Designing a minibinder against a DUF4340 domain-containing protein

The target is a DUF4340 domain-containing protein from a Lachnospiraceae bacterium.

Target sequence: MIWADFEDISGVKISLEEVEYELTVKEEGKEKIWYYQDDEIETDDFRNALNSLSASAFTEEEPADKEEISLTLQIDNENQPEAEIELYRYDGNKCLAVVDGEPVSLVDRSHVVDLIEAVNAIVLN

Starting binder: SNIVEEILYYYSPFFNIAPLLIARKIKEYVSDKKELREAYKILKERAEKENPEALEEIKKIFKGV

Computed backbone of the complex, before any changes:
Amino acid sequence: MIWADFEDISGVKISLEEVEYELTVKEEGKEKIWYYQDDEIETDDFRNALNSLSASAFTEEEPADKEEISLTLQIDNENQPEAEIELYRYDGNKCLAVVDGEPVSLVDRSHVVDLIEAVNAIVLN
Amino acid sequence: SNIVEEILYYYSPFFNIAPLLIARKIKEYVSDKKELREAYKILKERAEKENPEALEEIKKIFKGV
Repeated sequence: MIWADFEDISGVKISLEEVEYELTVKEEGKEKIWYYQDDEIETDDFRNALNSLSASAFTEEEPADKEEISLTLQIDNENQPEAEIELYRYDGNKCLAVVDGEPVSLVDRSHVVDLIEAVNAIVLN
Repeated sequence: SNIVEEILYYYSPFFNIAPLLIARKIKEYVSDKKELREAYKILKERAEKENPEALEEIKKIFKGV
């Protein structure tokens, strides 16, 4: 398949409320097991929240408000070690998405809230 | 070796957030019209399923190819 998916991701760096978190992957037999620090974690809510992010409008507008969360995805392929998504507050309903430094779209804030909640469930546990 | 495939793979995690960025990068780096038509087909098919709002904008980016 031309497209990478979640199974191609080998690590995630998260910036949330100016704190850095790192989720890592180890292959153990035929399984990929995700960790936060030394603890095995469930990633279903995180994966679902990430997959639910979708452009509701397209824009080139620069961010003008605070960052809600950012993610750096490590993709285990020959040409693409890391890809970055930053999500900024836009208004009560939308966040502004910036990909690799380029503003690209507005996404529903509810999905960003779900993403933040999934991260907090992992790192505040 | 295939520039279209490299761009699609690099940006694939962002498709639902940034399909237009992907389209613009392909147009920027690919000059062969046959490759551009193939890229347009791939992006259109994914957008039809996952982000129909992008279809008109992708079509505009590839207009004249």

All structures here are computed, and every verdict on binding is a prediction from a modelled interface, not a measurement.

Round 1. Q: Is the Y11L+P19T+E50W variant worth pursuing for binding? A: No, it is predicted to bind worse, and its placement is uncertain. In the starting binder, helical Pro19 rests against target Phe58, Tyr11 grazes target Asp100, and Glu50 has no steady partner. Polar threonine may suit the aromatic ring less well, but no change can be singled out.

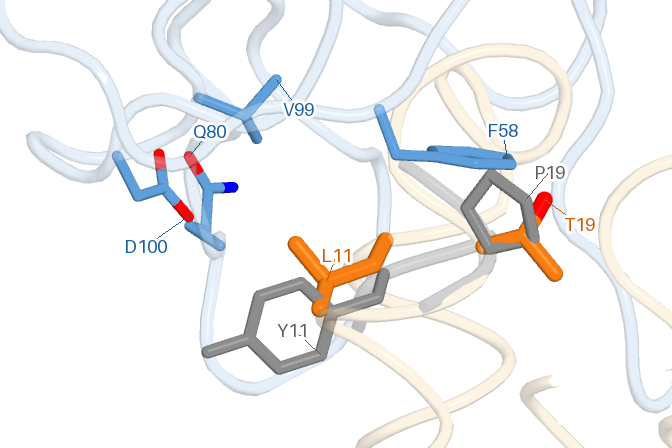
Y11L and P19T near target Phe58 and Asp100, with old side chains gray, new ones orange and target residues blue. In every panel, a dashed line is a polar contact in that particular model; the description keeps to bonds found in a majority of the models.

Round 2. Q: Is L8E affinity-enhancing, affinity-reducing or neutral? A: Strongly affinity-reducing, by prediction. Leu8, in the binder's first helix, lies against target Ile2 and Trp3. With glutamate there, the model finds no reliable binding position, probably because a charge is a poor partner for these hydrophobic side chains.

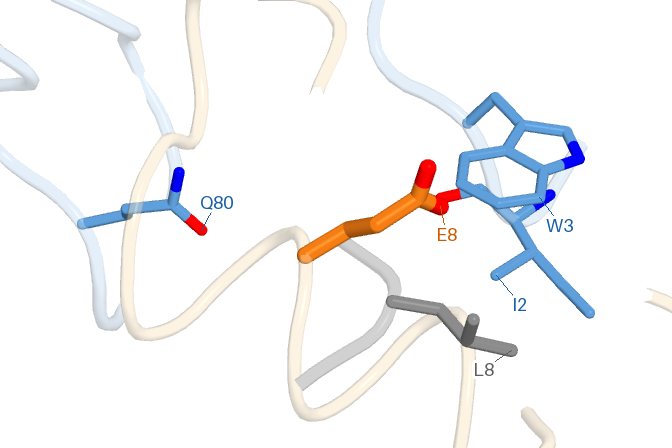
L8E, overlaid on the earlier design's pose, beside target Ile2 and Trp3.

Round 3. Q: Which way does L20M shift affinity? A: Downward; affinity likely drops. In the binder's second helix, methionine meets target Phe58 as leucine does, and binder Glu6 and Tyr9 even gain hydrogen bonds to target Asn79 and Asp8, respectively. These contacts do not explain the decline.

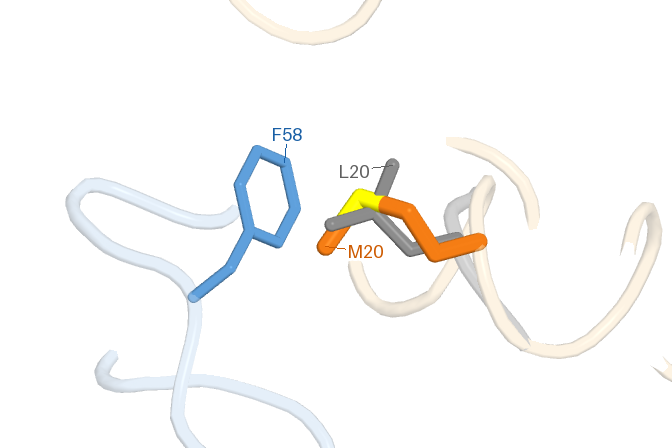
L20M beside target Phe58.

Round 4. Q: Is the interaction likely to be reinforced by Y10K+R46K? A: Yes, likely greatly reinforced, and this variant becomes the incumbent. In the binder's first helix, Tyr10 hydrogen-bonds to target Gln80 and Asp100. Lys10 instead lies along target Pro81 and Ala83 and forms a salt bridge with Asp100. Binder Lys46 keeps arginine's contact with target Trp3, while binder Tyr11 settles against target Ala83 and Asp100, and binder Pro13 against target Leu73. The charge pairing is a plausible cause, though neither change is tested alone.

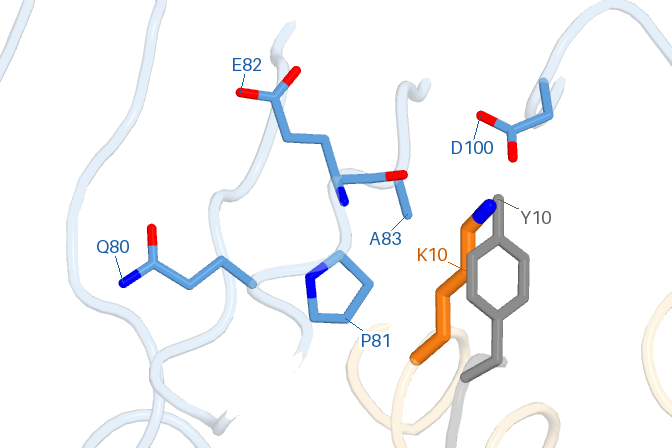
Y10K with target Gln80, Pro81, Ala83 and Asp100.

Round 5. Q: Could N16L+P19F+I42F cost the binder some of its grip? A: Yes, the predicted grip loosens sharply, with no dependable docking. The incumbent's loop residue Asn16 touches target Ser54 and pairs backbones with target Ala55. Its Pro19 meets target Phe58, and its Ile42 meets target Ile2 and Trp3. Two added rings may crowd surfaces that are already occupied.

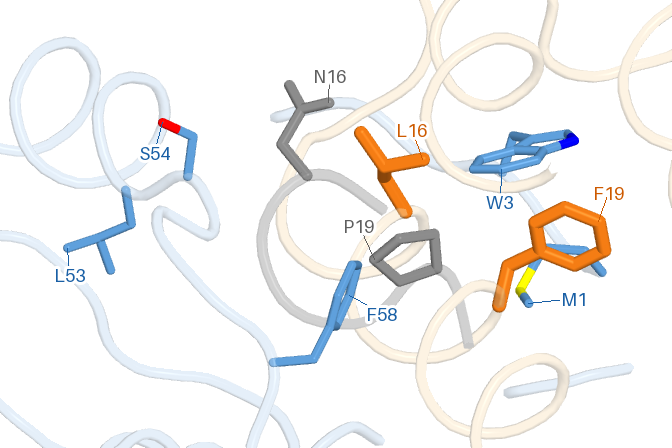
N16L and P19F near target Ser54 and Phe58.

Round 6. Q: Is the binder worse than the incumbent after E6R+L8Q+F14Y? A: Yes, it is predicted to bind far worse, and cannot be placed with confidence. Binder Glu6 only brushes target Asn79, but the other two changes bring polar groups to largely hydrophobic sites: binder Leu8 covers target Ile2 and Trp3, and binder Phe14 nestles among target Leu73, Ala83, Glu84, Ile85 and Val99. Either could be costly.

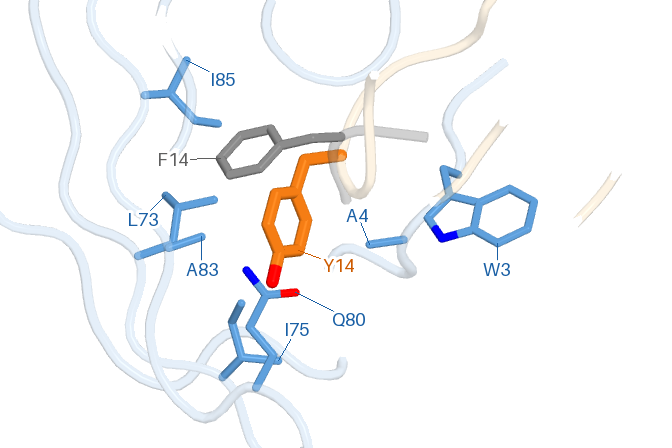
F14Y among target Leu73, Ala83 and Ile85.

Round 7. Q: Is the V4L variant worth pursuing for binding? A: No, it is expected to bind far worse. Neither valine nor leucine at this spot in the binder's first helix touches the target steadily, and binder Pro13 actually gains a contact with target Ala4. The contacts leave the loss unexplained.

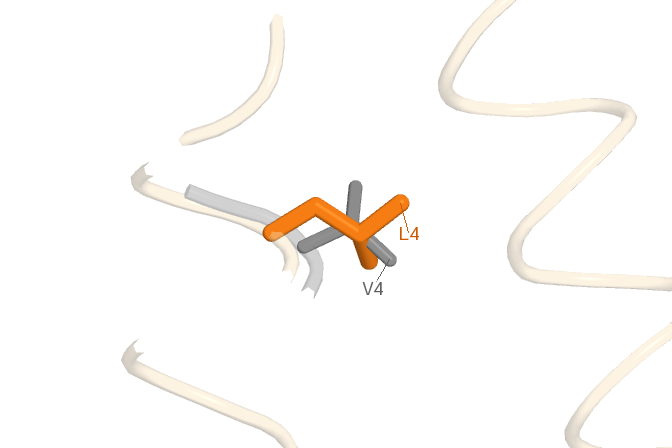
V4L, with no target residue close enough to draw.

Round 8. Q: Is K10V+I17Q+L21F affinity-enhancing, affinity-reducing or neutral? A: Strongly affinity-reducing in the model. Binder Val10 keeps target Pro81 but loses Ala83 and the Asp100 salt bridge. In the binder's loop, Gln17 retains isoleucine's contacts and adds hydrogen bonds to the backbone of target Leu50 and Leu53. Binder Phe21 meets target Val99, Glu102 and Val104, as leucine does. Binder Ser12 and Asn16 slip off target Ala4 and Ser54, respectively, although Asn16 gains a hydrogen bond to target Asn51. The new bonds apparently cannot offset the losses.

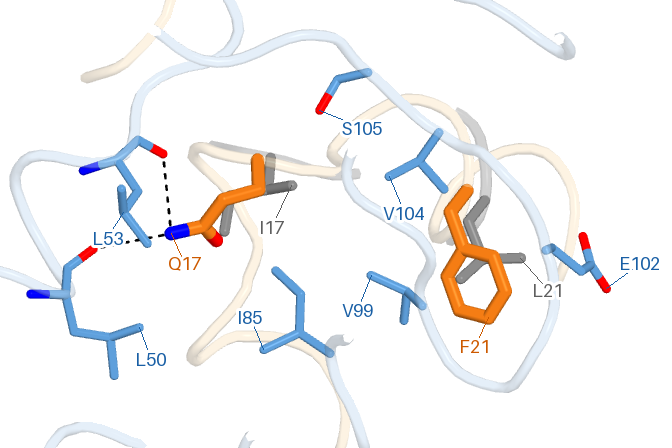
I17Q and L21F near target Leu50, Leu53, Ile85, Val99 and Val104.

Round 9. Q: Which way does S12I shift affinity? A: Downward; affinity likely drops steeply. Binder Ser12 tucks against target Trp3 and Ala4 and hydrogen-bonds to the Ala4 backbone. Isoleucine merely skims target Ile2. Binder Leu8 and Tyr9 also lose target Trp3, and Tyr9 loses target Ala4, suggesting that the extra bulk pries the first helix away.

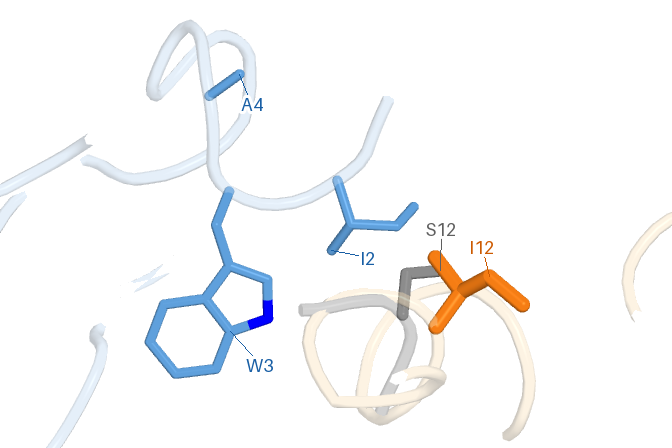
S12I beside target Ile2, Trp3 and Ala4.

Round 10. Q: Is the interaction likely to be reinforced by E5R+N51E+A54G? A: No, likely severely undermined, with no convincing arrangement of the complex. In the incumbent, Glu5 grazes target Ile2, Asn51 grazes target Phe58, and Ala54 sits against that same ring. Glycine removes a methyl group and may loosen the binder's fourth helix, but the two altered charges could also matter.

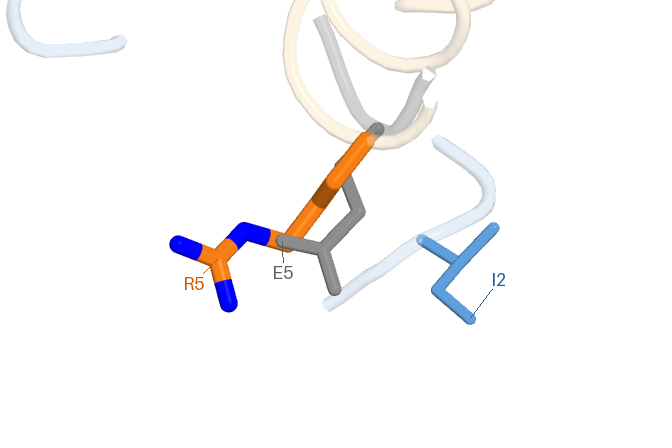
E5R, overlaid on the earlier design's pose, near target Ile2.

Round 11. Q: Could E5H+F15Q+R24A cost the binder some of its grip? A: Yes, the computed grip is much looser and the binding position unresolved. Binder Glu5 and Arg24 make only glancing contacts, whereas Phe15, in the binder's loop, leans on target Trp3. Trading that aromatic partner for a polar amide is the likeliest culprit, though it is not isolated.

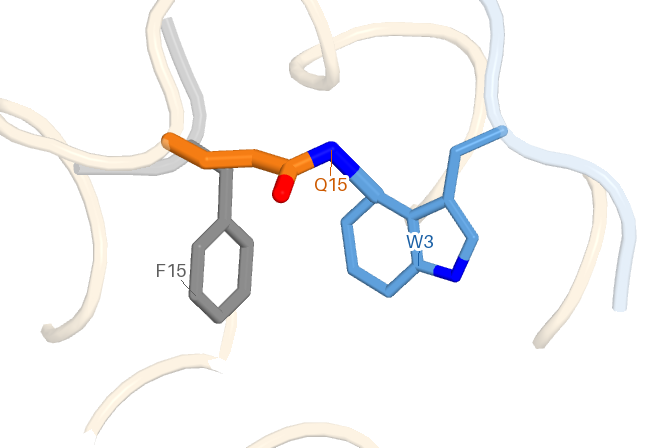
F15Q beside target Trp3.

Round 12. Q: Is the binder worse than the incumbent after K10R+N16D+L21Q? A: Yes, it is expected to bind far worse, and the model cannot settle where it sits. Binder Arg10 keeps the charge that pairs with target Asp100, but in a broader shape. Binder Asp16 adds a charge where asparagine meets target Ser54, and binder Gln21 replaces a hydrophobic partner of target Val99 and Val104. Their effects cannot be separated.

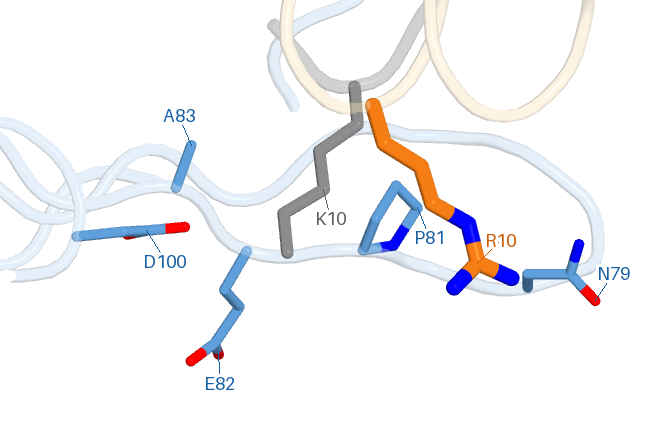
K10R, overlaid on the earlier design's pose, near target Pro81, Ala83 and Asp100.

Round 13. Q: Is the L20D variant worth pursuing for binding? A: No, it is predicted to bind worse. Binder Asp20 still reaches target Phe58, while binder Glu57 replaces Ala54 against the ring. Since nonpolar methionine also falls short here, leucine's branched shape may matter as well as its hydrophobicity.

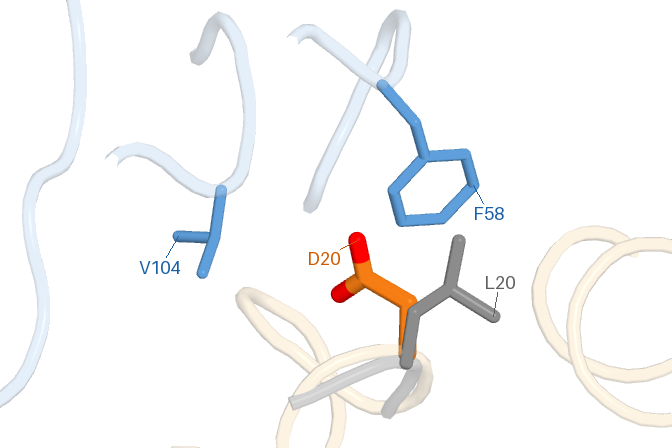
L20D near target Phe58 and Val104.

Round 14. Q: Is P13N affinity-enhancing, affinity-reducing or neutral? A: Affinity-enhancing, by prediction, so it joins Y10K+R46K in the incumbent. At the start of the binder's loop, Pro13 touches only target Leu73. Asparagine keeps that contact, reaches target Asp5 and Ile9, and hydrogen-bonds to the backbone of target Asp5 and Phe6. Its amide probably satisfies backbone groups that proline's ring cannot.

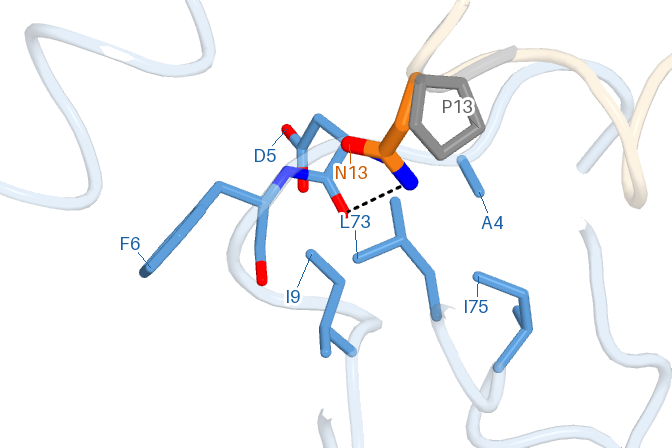
P13N with target Asp5, Phe6, Ile9 and Leu73.

Round 15. Q: Which way does L8A+R24M+E57R shift affinity? A: Downward; affinity likely falls a long way, and no trustworthy complex emerges. Alanine shortens the binder side chain covering target Ile2 and Trp3, and methionine cannot make the salt bridge that binder Arg24 now forms with target Glu102. Binder Glu57 has no steady contact to lose. All three variants that replace Leu8 fare badly, though only L8E isolates it.

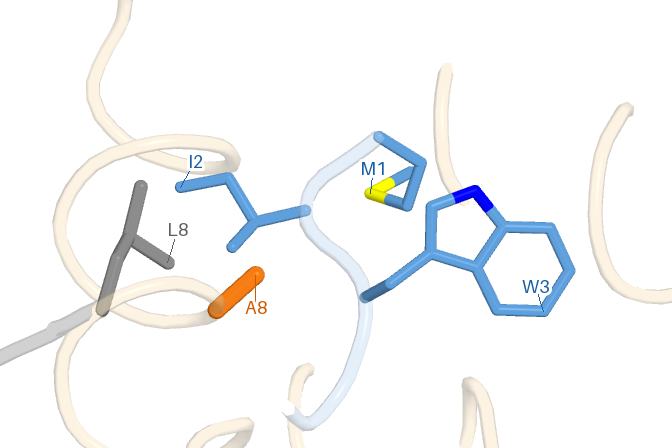
L8A beside target Ile2 and Trp3.

Round 16. Q: Is the interaction likely to be reinforced by S12V+N13H+K25G? A: No, likely badly undermined, leaving the docking in doubt. Valine puts a branched side chain in binder Ser12's snug site by target Trp3 and Ala4, recalling S12I. Histidine may not reproduce binder Asn13's hydrogen bonds, and glycine removes binder Lys25's salt bridge with target Glu102. Any of these could contribute.

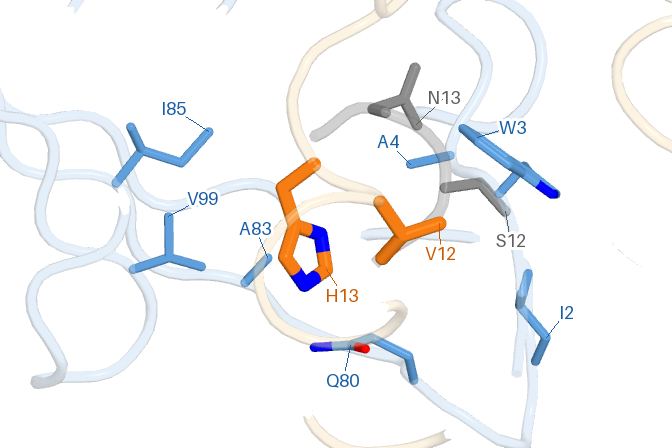
N13H and S12V near target Trp3 and Ala4.

Round 17. Q: Could S12G+N13P+F14L cost the binder some of its grip? A: No, the predicted grip stays about as before, and the incumbent is kept. Binder Gly12 and Pro13 give up the hydrogen bonds of serine and asparagine, though Pro13 touches target Ala4, Asp5 and Ile9. Binder Leu14 holds target Leu73, Ile85 and Val99 but not Ala83 or Glu84. Compensation may come from binder Tyr9 and Lys10 hydrogen-bonding to the backbone of target Ala4 and Glu82, respectively, and binder Ile22 reaching target Trp3.

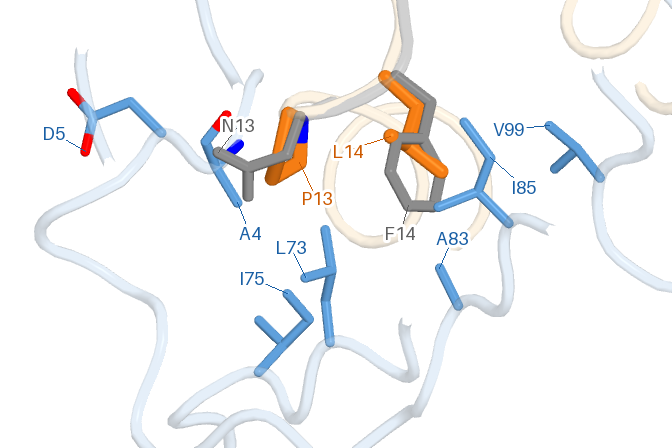
N13P and F14L near target Ala4, Asp5, Leu73, Ile85 and Val99.

Round 18. Q: Is the binder worse than the incumbent after K41R+N51M+E53I? A: No, it is predicted to bind better and becomes the incumbent. Binder Asn51, in a loop, and Glu53, in the fourth helix, only brush target Phe58; methionine and isoleucine both sit against it. Neither lysine nor arginine at binder position 41 makes steady contact. Fuller nonpolar cover of the ring probably helps, though no change is tested alone.

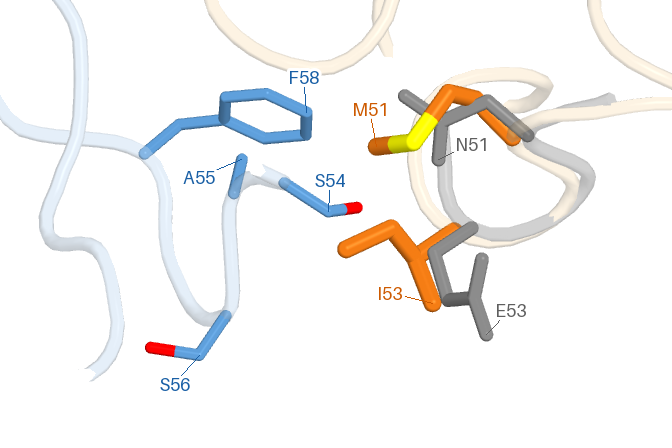
N51M and E53I beside target Phe58.

The best design overall carries Y10K+P13N+K41R+R46K+N51M+E53I. Its interface is modelled with confidence, and it is predicted to bind far better than the start.

Final binder: SNIVEEILYKYSNFFNIAPLLIARKIKEYVSDKKELREAYRILKEKAEKEMPIALEEIKKIFKGV

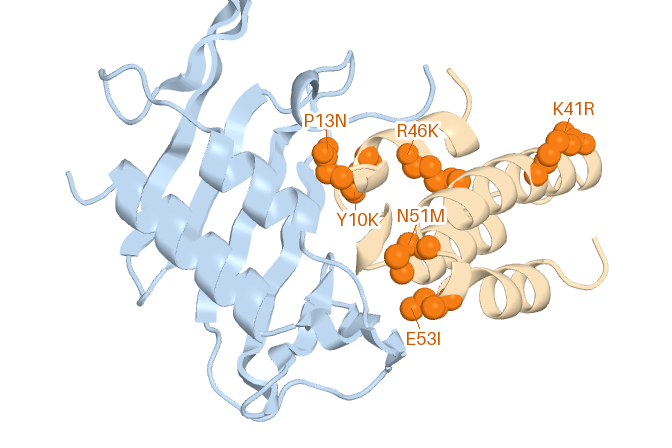
The final complex, with the target pale blue, the binder pale orange and side chains that differ from the start as orange spheres.

The predictions favor hydrophobic cover at three target sites. Target Ile2 and Trp3 take binder Leu8, supported by Tyr9, Phe15 and Ile42. The patch around target Leu73, Ile85, Val99 and Val104 takes binder Phe14, Ile17 and Leu21, with leucine tolerated at 14 in one combination. Target Phe58 takes binder Pro19, Leu20, Met51, Ile53 and Ala54.

Around these sites, the favored design places binder Asn13 at the backbone of target Asp5 and Phe6, Lys10 opposite target Asp100, and Arg24 and Lys25 opposite target Glu102. Binder Asn16 and Ile17 add backbone hydrogen bonds to target Ala55 and Ser105, respectively.

On the binder, the predictions argue against negative charge at positions 8 and 20, methionine at 20, and branched bulk at 12, where a small residue fits. They also disfavor leucine at 4, a reminder that a position with no steady target contact is not always free to change.